Designing a minibinder against a DUF2726 protein

The target is a DUF2726 domain-containing protein from Gammaproteobacteria, and the sequence used may be a single domain of it. The site is a mostly helical surface bordered by a strand, with small nonpolar patches among charged side chains. All structures and outcomes here are model predictions, and experiments might show something different.

Target sequence: MSEAIFTKKPLMNKSEYQLFLKITQRLSSIENRQYFRLFSQVSMGEILATKDNRHFALINSKRIDFLIIDRKGYPVIAIEYQGKGHYQQNAIERDAIKREACRKANIKYLEFDDENDQIQLEAMTKYLHLYLEEQNAKSNPNQLAKN

Starting binder sequence: MTREELREALERLAALIRADFEELKELREIIMKSGDPDETPVERVDFKSIMRDFERLAALFAKILREYEAAQ

Modelled complex:
């Protein structure tokens, strides 16, 4: 134990934190805002299940920057921040594995960059409204027939 | 990387490339069927993002393929 030295560090870098604040603000402004929750630095092994050990090994150590869940705790949107850094070979495949895993699990996968994030925030908002409509239809199927 | 590791990487990349290509085809059909860009904003964001991913994977595949051929 005398060899163990721990110091605190920020959960996310400055650019990631600014994006976190923008997503938080947008979520607080949508109708039925209590339906969704935002998390950061989520392990994919906590939100994906598979019986195949090979597939599990692919996702187990991978993390996503931000996750929006519904009120039942199910993942809705996985959000990745793409900074201006150079892409290395392993980063390209790593990011593609995350996207494919989300696609197979029916989790929306959105990428944000440093330039103009307003288009992505608008797509996020539109998707959340569609998600709410779908969930409401499942809870009350007779209302689909009237619309 | 060994020749076997390069071959395995090529197989993984090919599978990811195929998955992106199939998604791009589906998105293209949705976007073109609509005709109105205001009706498909989510799909248009998805298409741009996945096309970028596809292009990066294809470039990486080509790089790894050259390494595989040189590893004779």

The binder has 72 residues and two helices, so any higher residue number belongs to the target. On its first helix, R12 and L13 meet target E93, L16 rests against A96, I97 and E100, and D20 and E23 pair with R103. Its second helix runs from target K126 and A123, past K108, E111 and R99, to I92 and Q89. Each variant is made from the incumbent, the best design so far, and compared with it.

1. With R52->E and R56->F, the design ranks far worse, and no reliable bound structure emerges. In the incumbent, binder R52 grazes target Q82 and D113, while R56 lies against Y87 and I92. The mutations remove two positive charges and put an acid near D113. Repulsion is a possible cause, but the two effects cannot be separated.

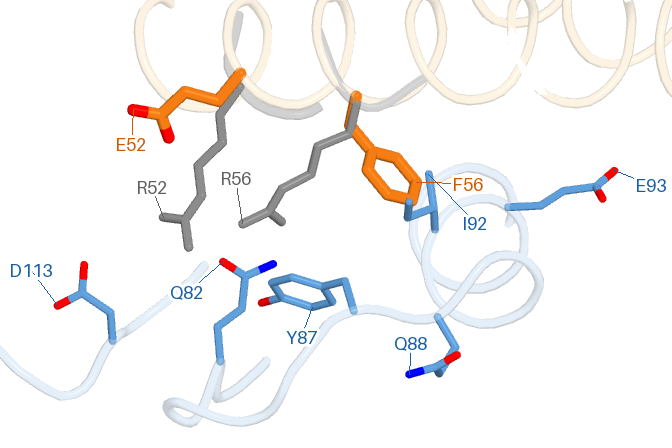
R56->F and R52->E overlaid on the incumbent's pose near target Y87, I92 and D113, with old side chains gray, new ones orange and target residues blue. Throughout, dashed lines are the polar contacts of just the one model drawn; only those that persist from model to model count as bonds in the text.

2. M1->E with L13->N is strongly disfavored by the calculation, which cannot place the binder with confidence. Binder M1 only brushes target Q89, whereas L13 sits against E93. Asparagine offers less nonpolar surface than leucine and supports a helix less well, making it the likelier culprit, though it is not tested alone.

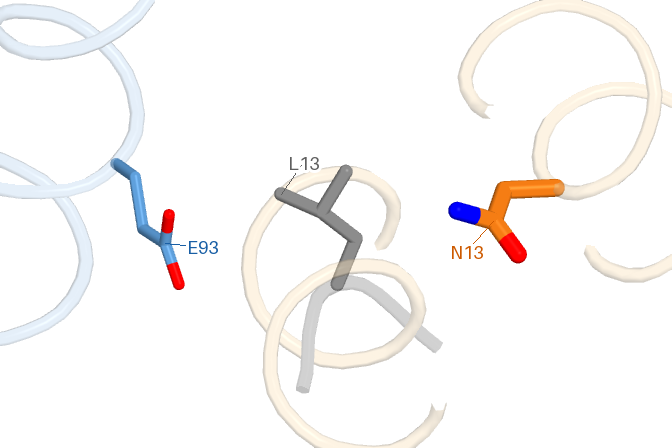
L13->N overlaid on the incumbent's pose beside target E93.

3. R12->E and D46->N greatly reduce predicted binding, and the binder's position becomes uncertain. Both original residues form salt bridges, R12 with target E93 and D46 with target K108. One mutation sets an acid opposite an acid, and the other neutralizes a lysine's partner. Either could account for the loss.

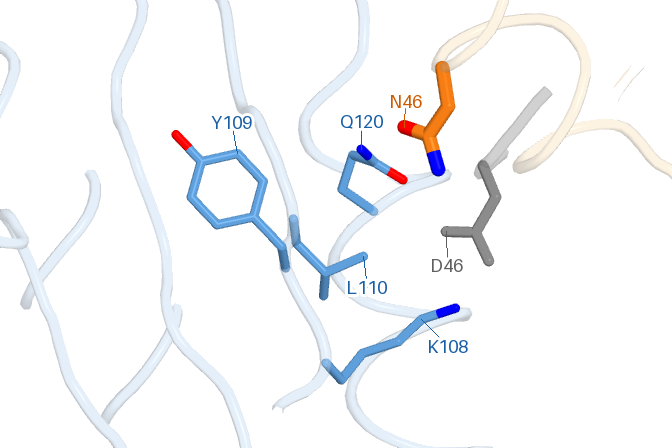
D46->N with target K108, Y109, L110 and Q120.

4. A19->D makes the modelled interaction weaker. The alanine, on the binder's first helix, makes only glancing contact with target E100 and R103. Aspartate presses against E100, bringing like charges together, which probably explains the result. Elsewhere, binder D53 loses its salt bridge to target R99, while R56 gains a hydrogen bond to Y87.

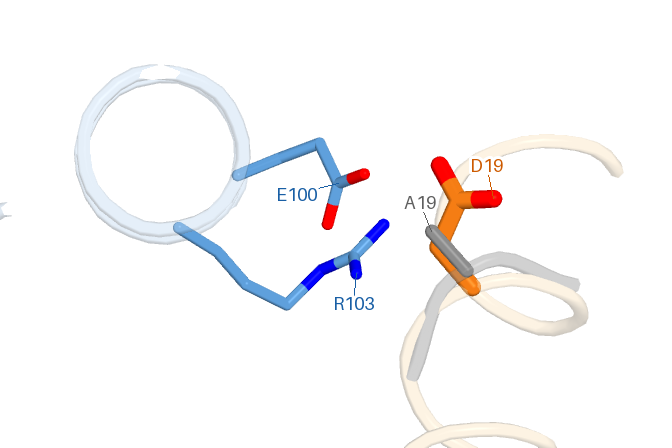
A19->D near target E100 and R103.

5. The variant carrying L13->P and D53->F ranks much worse and has no dependable docked arrangement. Binder L13 normally contacts target E93, and D53 lies on A96 while pairing with R99. Proline tends to break a helix, and phenylalanine replaces a salt-bridging acid with a bulky ring. Both are plausible causes.

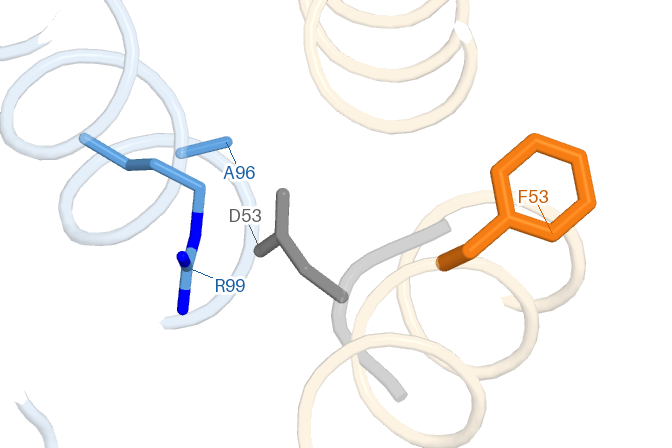
D53->F overlaid on the incumbent's pose beside target A96 and R99.

6. Combining R12->N with S49->H sharply reduces predicted binding, leaving no trustworthy model of the complex. Asparagine cannot keep the salt bridge from binder R12 to target E93. Histidine may be too large for the place where S49 hydrogen-bonds to target R99 and E111. Their separate costs are unknown.

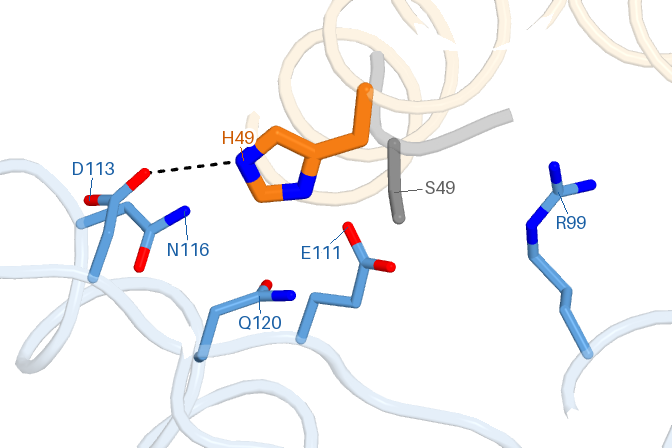
S49->H with target R99, E111, D113 and Q120.

7. I50->T is favored by the calculation, and this variant becomes the incumbent. Isoleucine, on the binder's second helix, simply leans on target R99. Threonine has a similar branched shape but carries a hydroxyl, and it forms a hydrogen bond to that arginine. Binder D53 also settles against R99, in addition to its salt bridge. The likely lesson is that a small polar neighbor suits this charged side chain better than a purely nonpolar one.

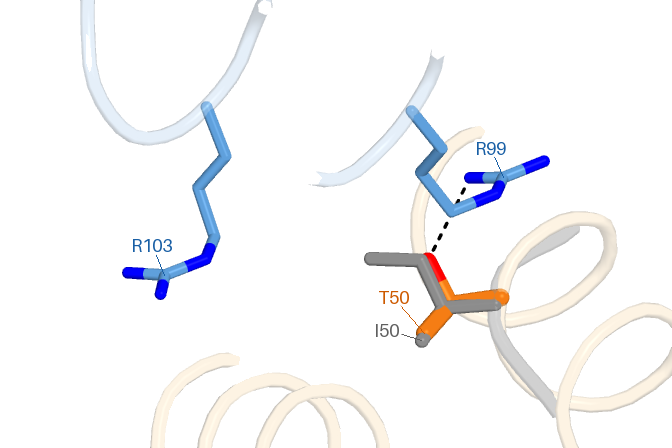
I50->T beside target R99 and R103.

8. With P41->L and R56->K, predicted binding is improved, and both mutations join T50 in the new incumbent. Proline at binder position 41 scarcely reaches target A123 and K126, whereas leucine packs against E122 and A123. Nearby, binder E39 gains a backbone hydrogen bond to K126. K56 keeps the positive charge and the contact with target I92 but gives up Y87. The added contacts suggest a better seat for the start of the second helix, although neither mutation can be credited alone.

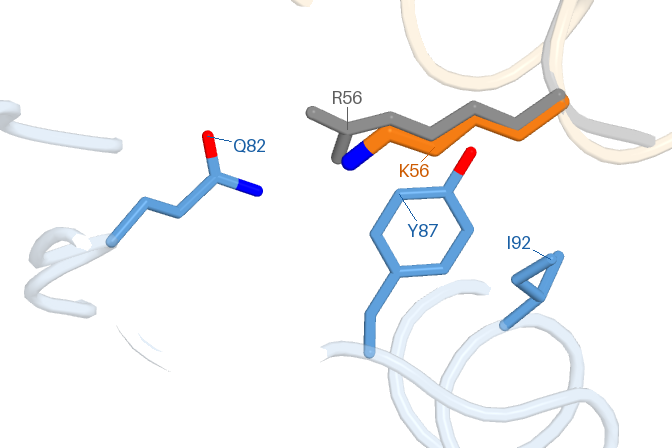
R56->K near target Q82, Y87 and I92.

9. A9->F together with R44->N ranks far worse, and the calculation finds no convincing way to dock it. Neither binder A9 nor R44 is in steady contact with the target in the incumbent, so the contacts do not explain the result.

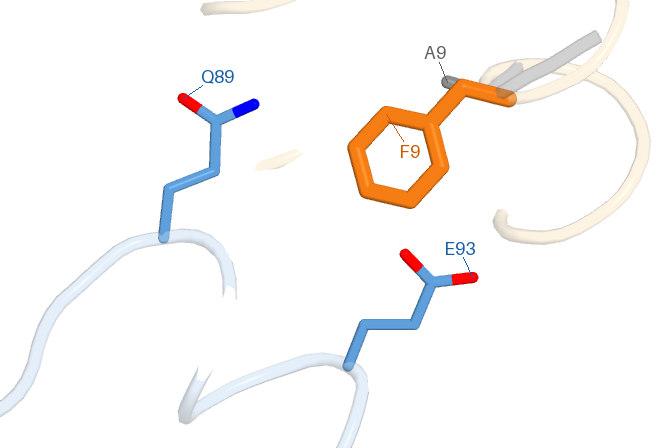
A9->F overlaid on the incumbent's pose near target Q89 and E93.

10. After K48->A, predicted binding is essentially unchanged, and the incumbent stays. Neither side chain at this position on the binder's second helix engages the target consistently. Binder S49 loses a backbone hydrogen bond to target R99, and K63 loses its hydrogen bond to Q89, so these particular bonds appear dispensable.

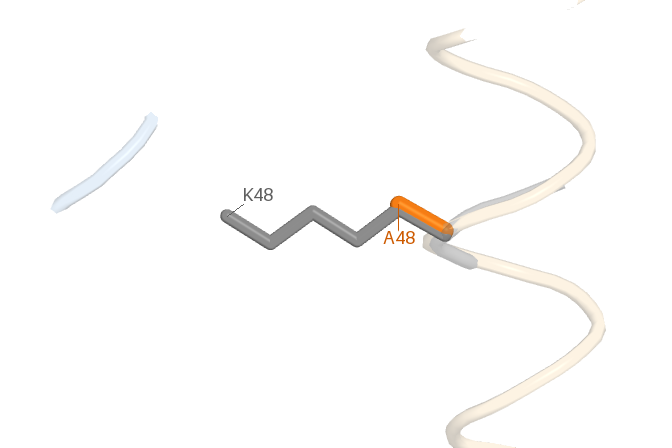
K48->A, with no target residue close enough to be drawn.

11. R44->N alone makes the modelled interaction much weaker. Neither arginine nor asparagine has a lasting contact with the target. However, binder D38 and E39 lose their backbone hydrogen bonds to target K126, and L41 comes away from E122. Arginine may stabilize the start of the second helix, which asparagine, a poorer helix former, would do less well. This mutation could by itself account for variant 9.

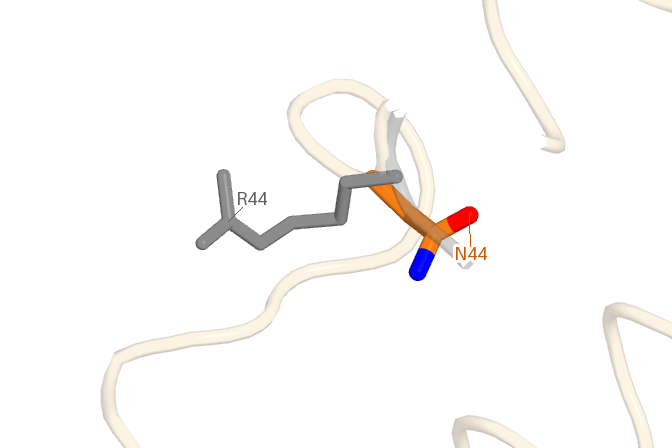
R44->N, with no target residue near enough to be shown.

12. The pair L6->K and A9->F ranks about level with the incumbent and is not carried forward. Binder position 6 stays clear of the target, while F9 now reaches target E93 and K63 loses its hydrogen bond to Q89. The extra contact brings no net gain. The ring is tolerated here, which further implicates R44->N in variant 9.

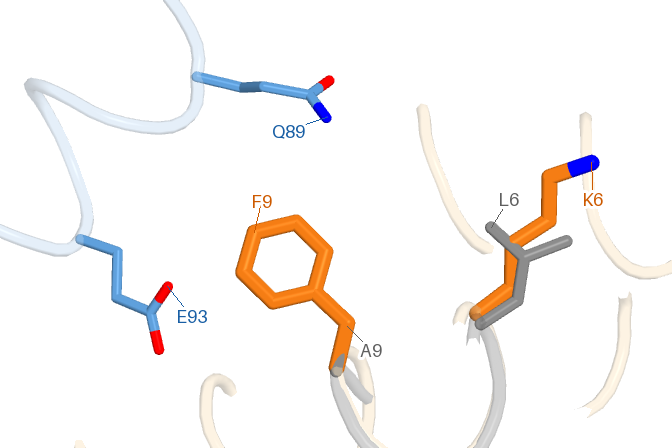
A9->F and L6->K, with target Q89 and E93.

13. Predicted binding is reduced by L16->I with K63->F. Binder I16 touches the same target residues as leucine: A96, I97 and E100. F63 rests on Q89 in place of a hydrogen bond. Elsewhere, binder E23 stops packing against R103, and both the S49 backbone bond and the T50 hydrogen bond to R99 disappear. Variants 10 and 12 lose the Q89 bond at no evident cost, so a shifted fit from either new side chain is the likelier explanation.

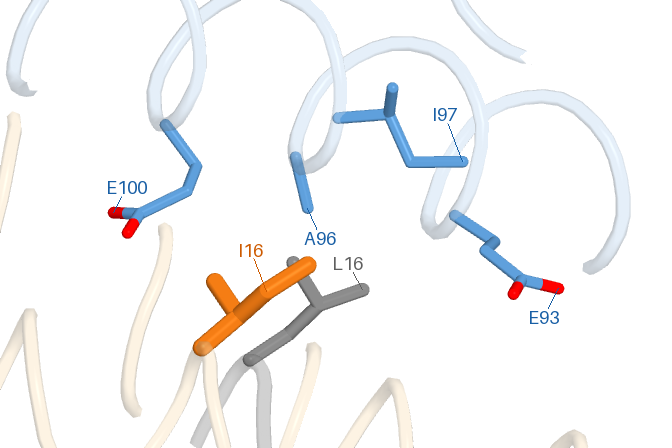
L16->I with target E93, A96, I97 and E100.

14. A15->V leaves the modelled interaction about as strong as before, and the incumbent is retained. Neither residue at this spot on the binder's first helix makes steady contact with the target. The salt bridge from binder E23 to target R103 drops out, perhaps harmlessly because D20 also pairs with that arginine.

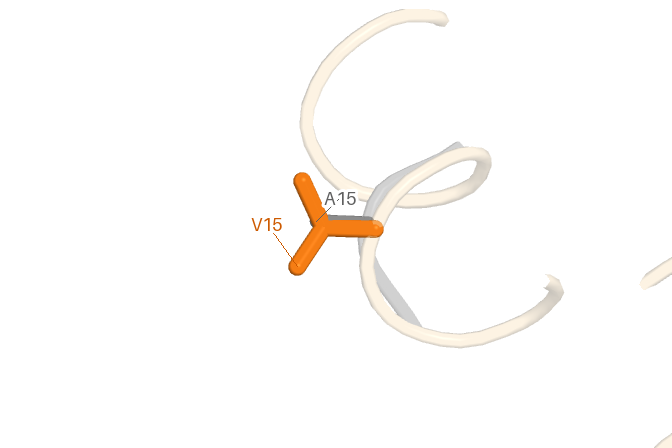
A15->V, with no target residue within drawing range.

15. For I31->L, the ranking is much the same, so the mutation is not kept. This position on the binder's first helix lies outside the interface, and exchanging one nonpolar side chain for another of equal size alters no contact with the target.

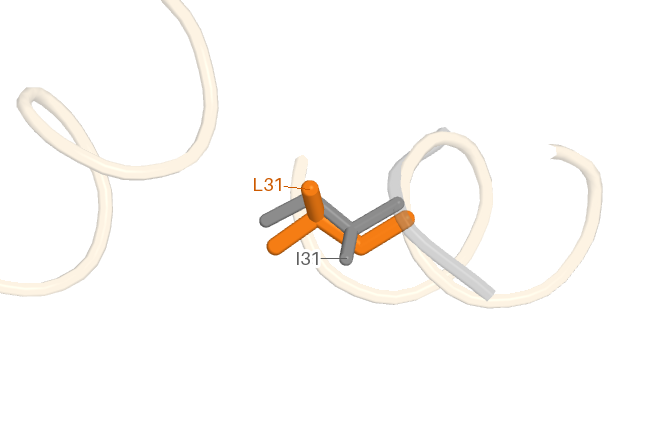
I31->L, with no target residue close enough to appear.

16. The calculation strongly disfavors S49->F with R52->E. Binder F49 lies against target E111, D113 and Q120, but the serine's hydrogen bonds to R99 and E111 are gone. E52 loses the arginine's faint contact with E111 and D113. A ring in place of a hydroxyl, and an acid near other acids, both seem ill suited to this polar patch. The result echoes variants 1 and 6, but neither position is ever changed alone.

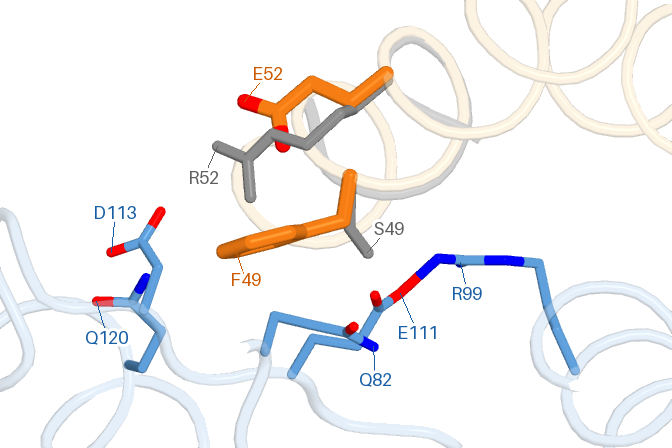
S49->F and R52->E with target R99, E111, D113 and Q120.

17. When V45->S is paired with L60->A, the modelled interaction gets far weaker. Binder S45 trades valine's packing on target A123 for a hydrogen bond to Q120. A60 hardly reaches Q89 and I92, which leucine covers. Binder S49 also loses its backbone bond to R99 and its hydrogen bond to E111. Lost nonpolar contact toward both ends of the helix probably outweighs the new bond, though each mutation's share is unknown.

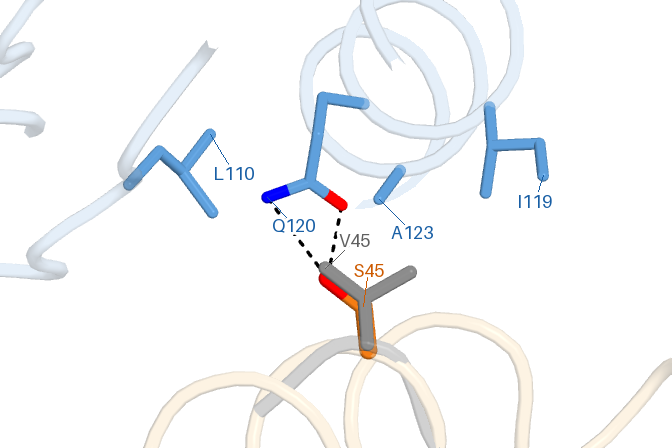
V45->S with target L110, I119, Q120 and A123.

The best design overall is variant 8, which carries P41->L, I50->T and R56->K. It ranks far better than the start, and its interface is predicted with confidence.

Final binder sequence: MTREELREALERLAALIRADFEELKELREIIMKSGDPDETLVERVDFKSTMRDFEKLAALFAKILREYEAAQ

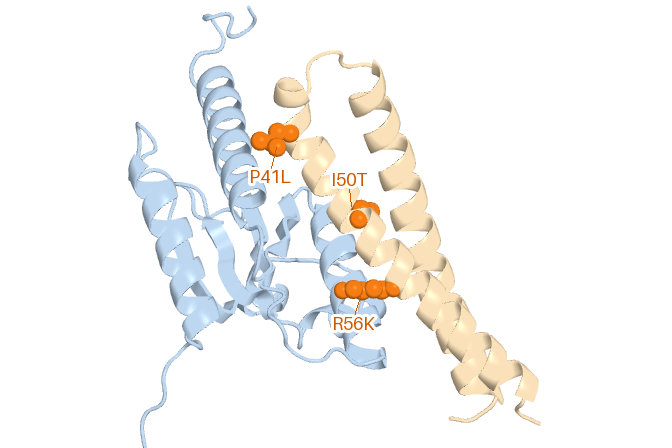
The final complex, with the target pale blue, the binder pale orange and the side chains that differ from the start as orange spheres.

For this target, the predictions favor small polar side chains around R99. Binder S49 and T50 hydrogen-bond to it, S49 also reaches E111, and D53 supplies the opposite charge. Threonine at 50 is the one gain traced to a single mutation. Other charges are matched too: binder R12 with target E93, D46 with K108, and D20 and E23 with R103.

The favored design sets nonpolar side chains on either side of this center. Binder L41, V42 and V45 cover the area around target A123, L13 and L16 lie along the stretch from E93 to E100, and L57, L60 and I64 cover A96, I92 and Q89, with K56 also against I92. R44 is worth keeping although it has no steady contact, probably because it supports the end of the helix that meets target K126.

The calculations argue most directly against an acid at binder position 19, next to target E100, and against asparagine at 44. On the weaker evidence of paired mutations, they also discourage rings at 49 and 53, an acid at 52, proline or asparagine at 13, smaller side chains at 45 and 60, and removing the charges at 12 and 46. Positions 6, 9, 15, 31 and 48 accept the substitutions tried, with no predicted gain.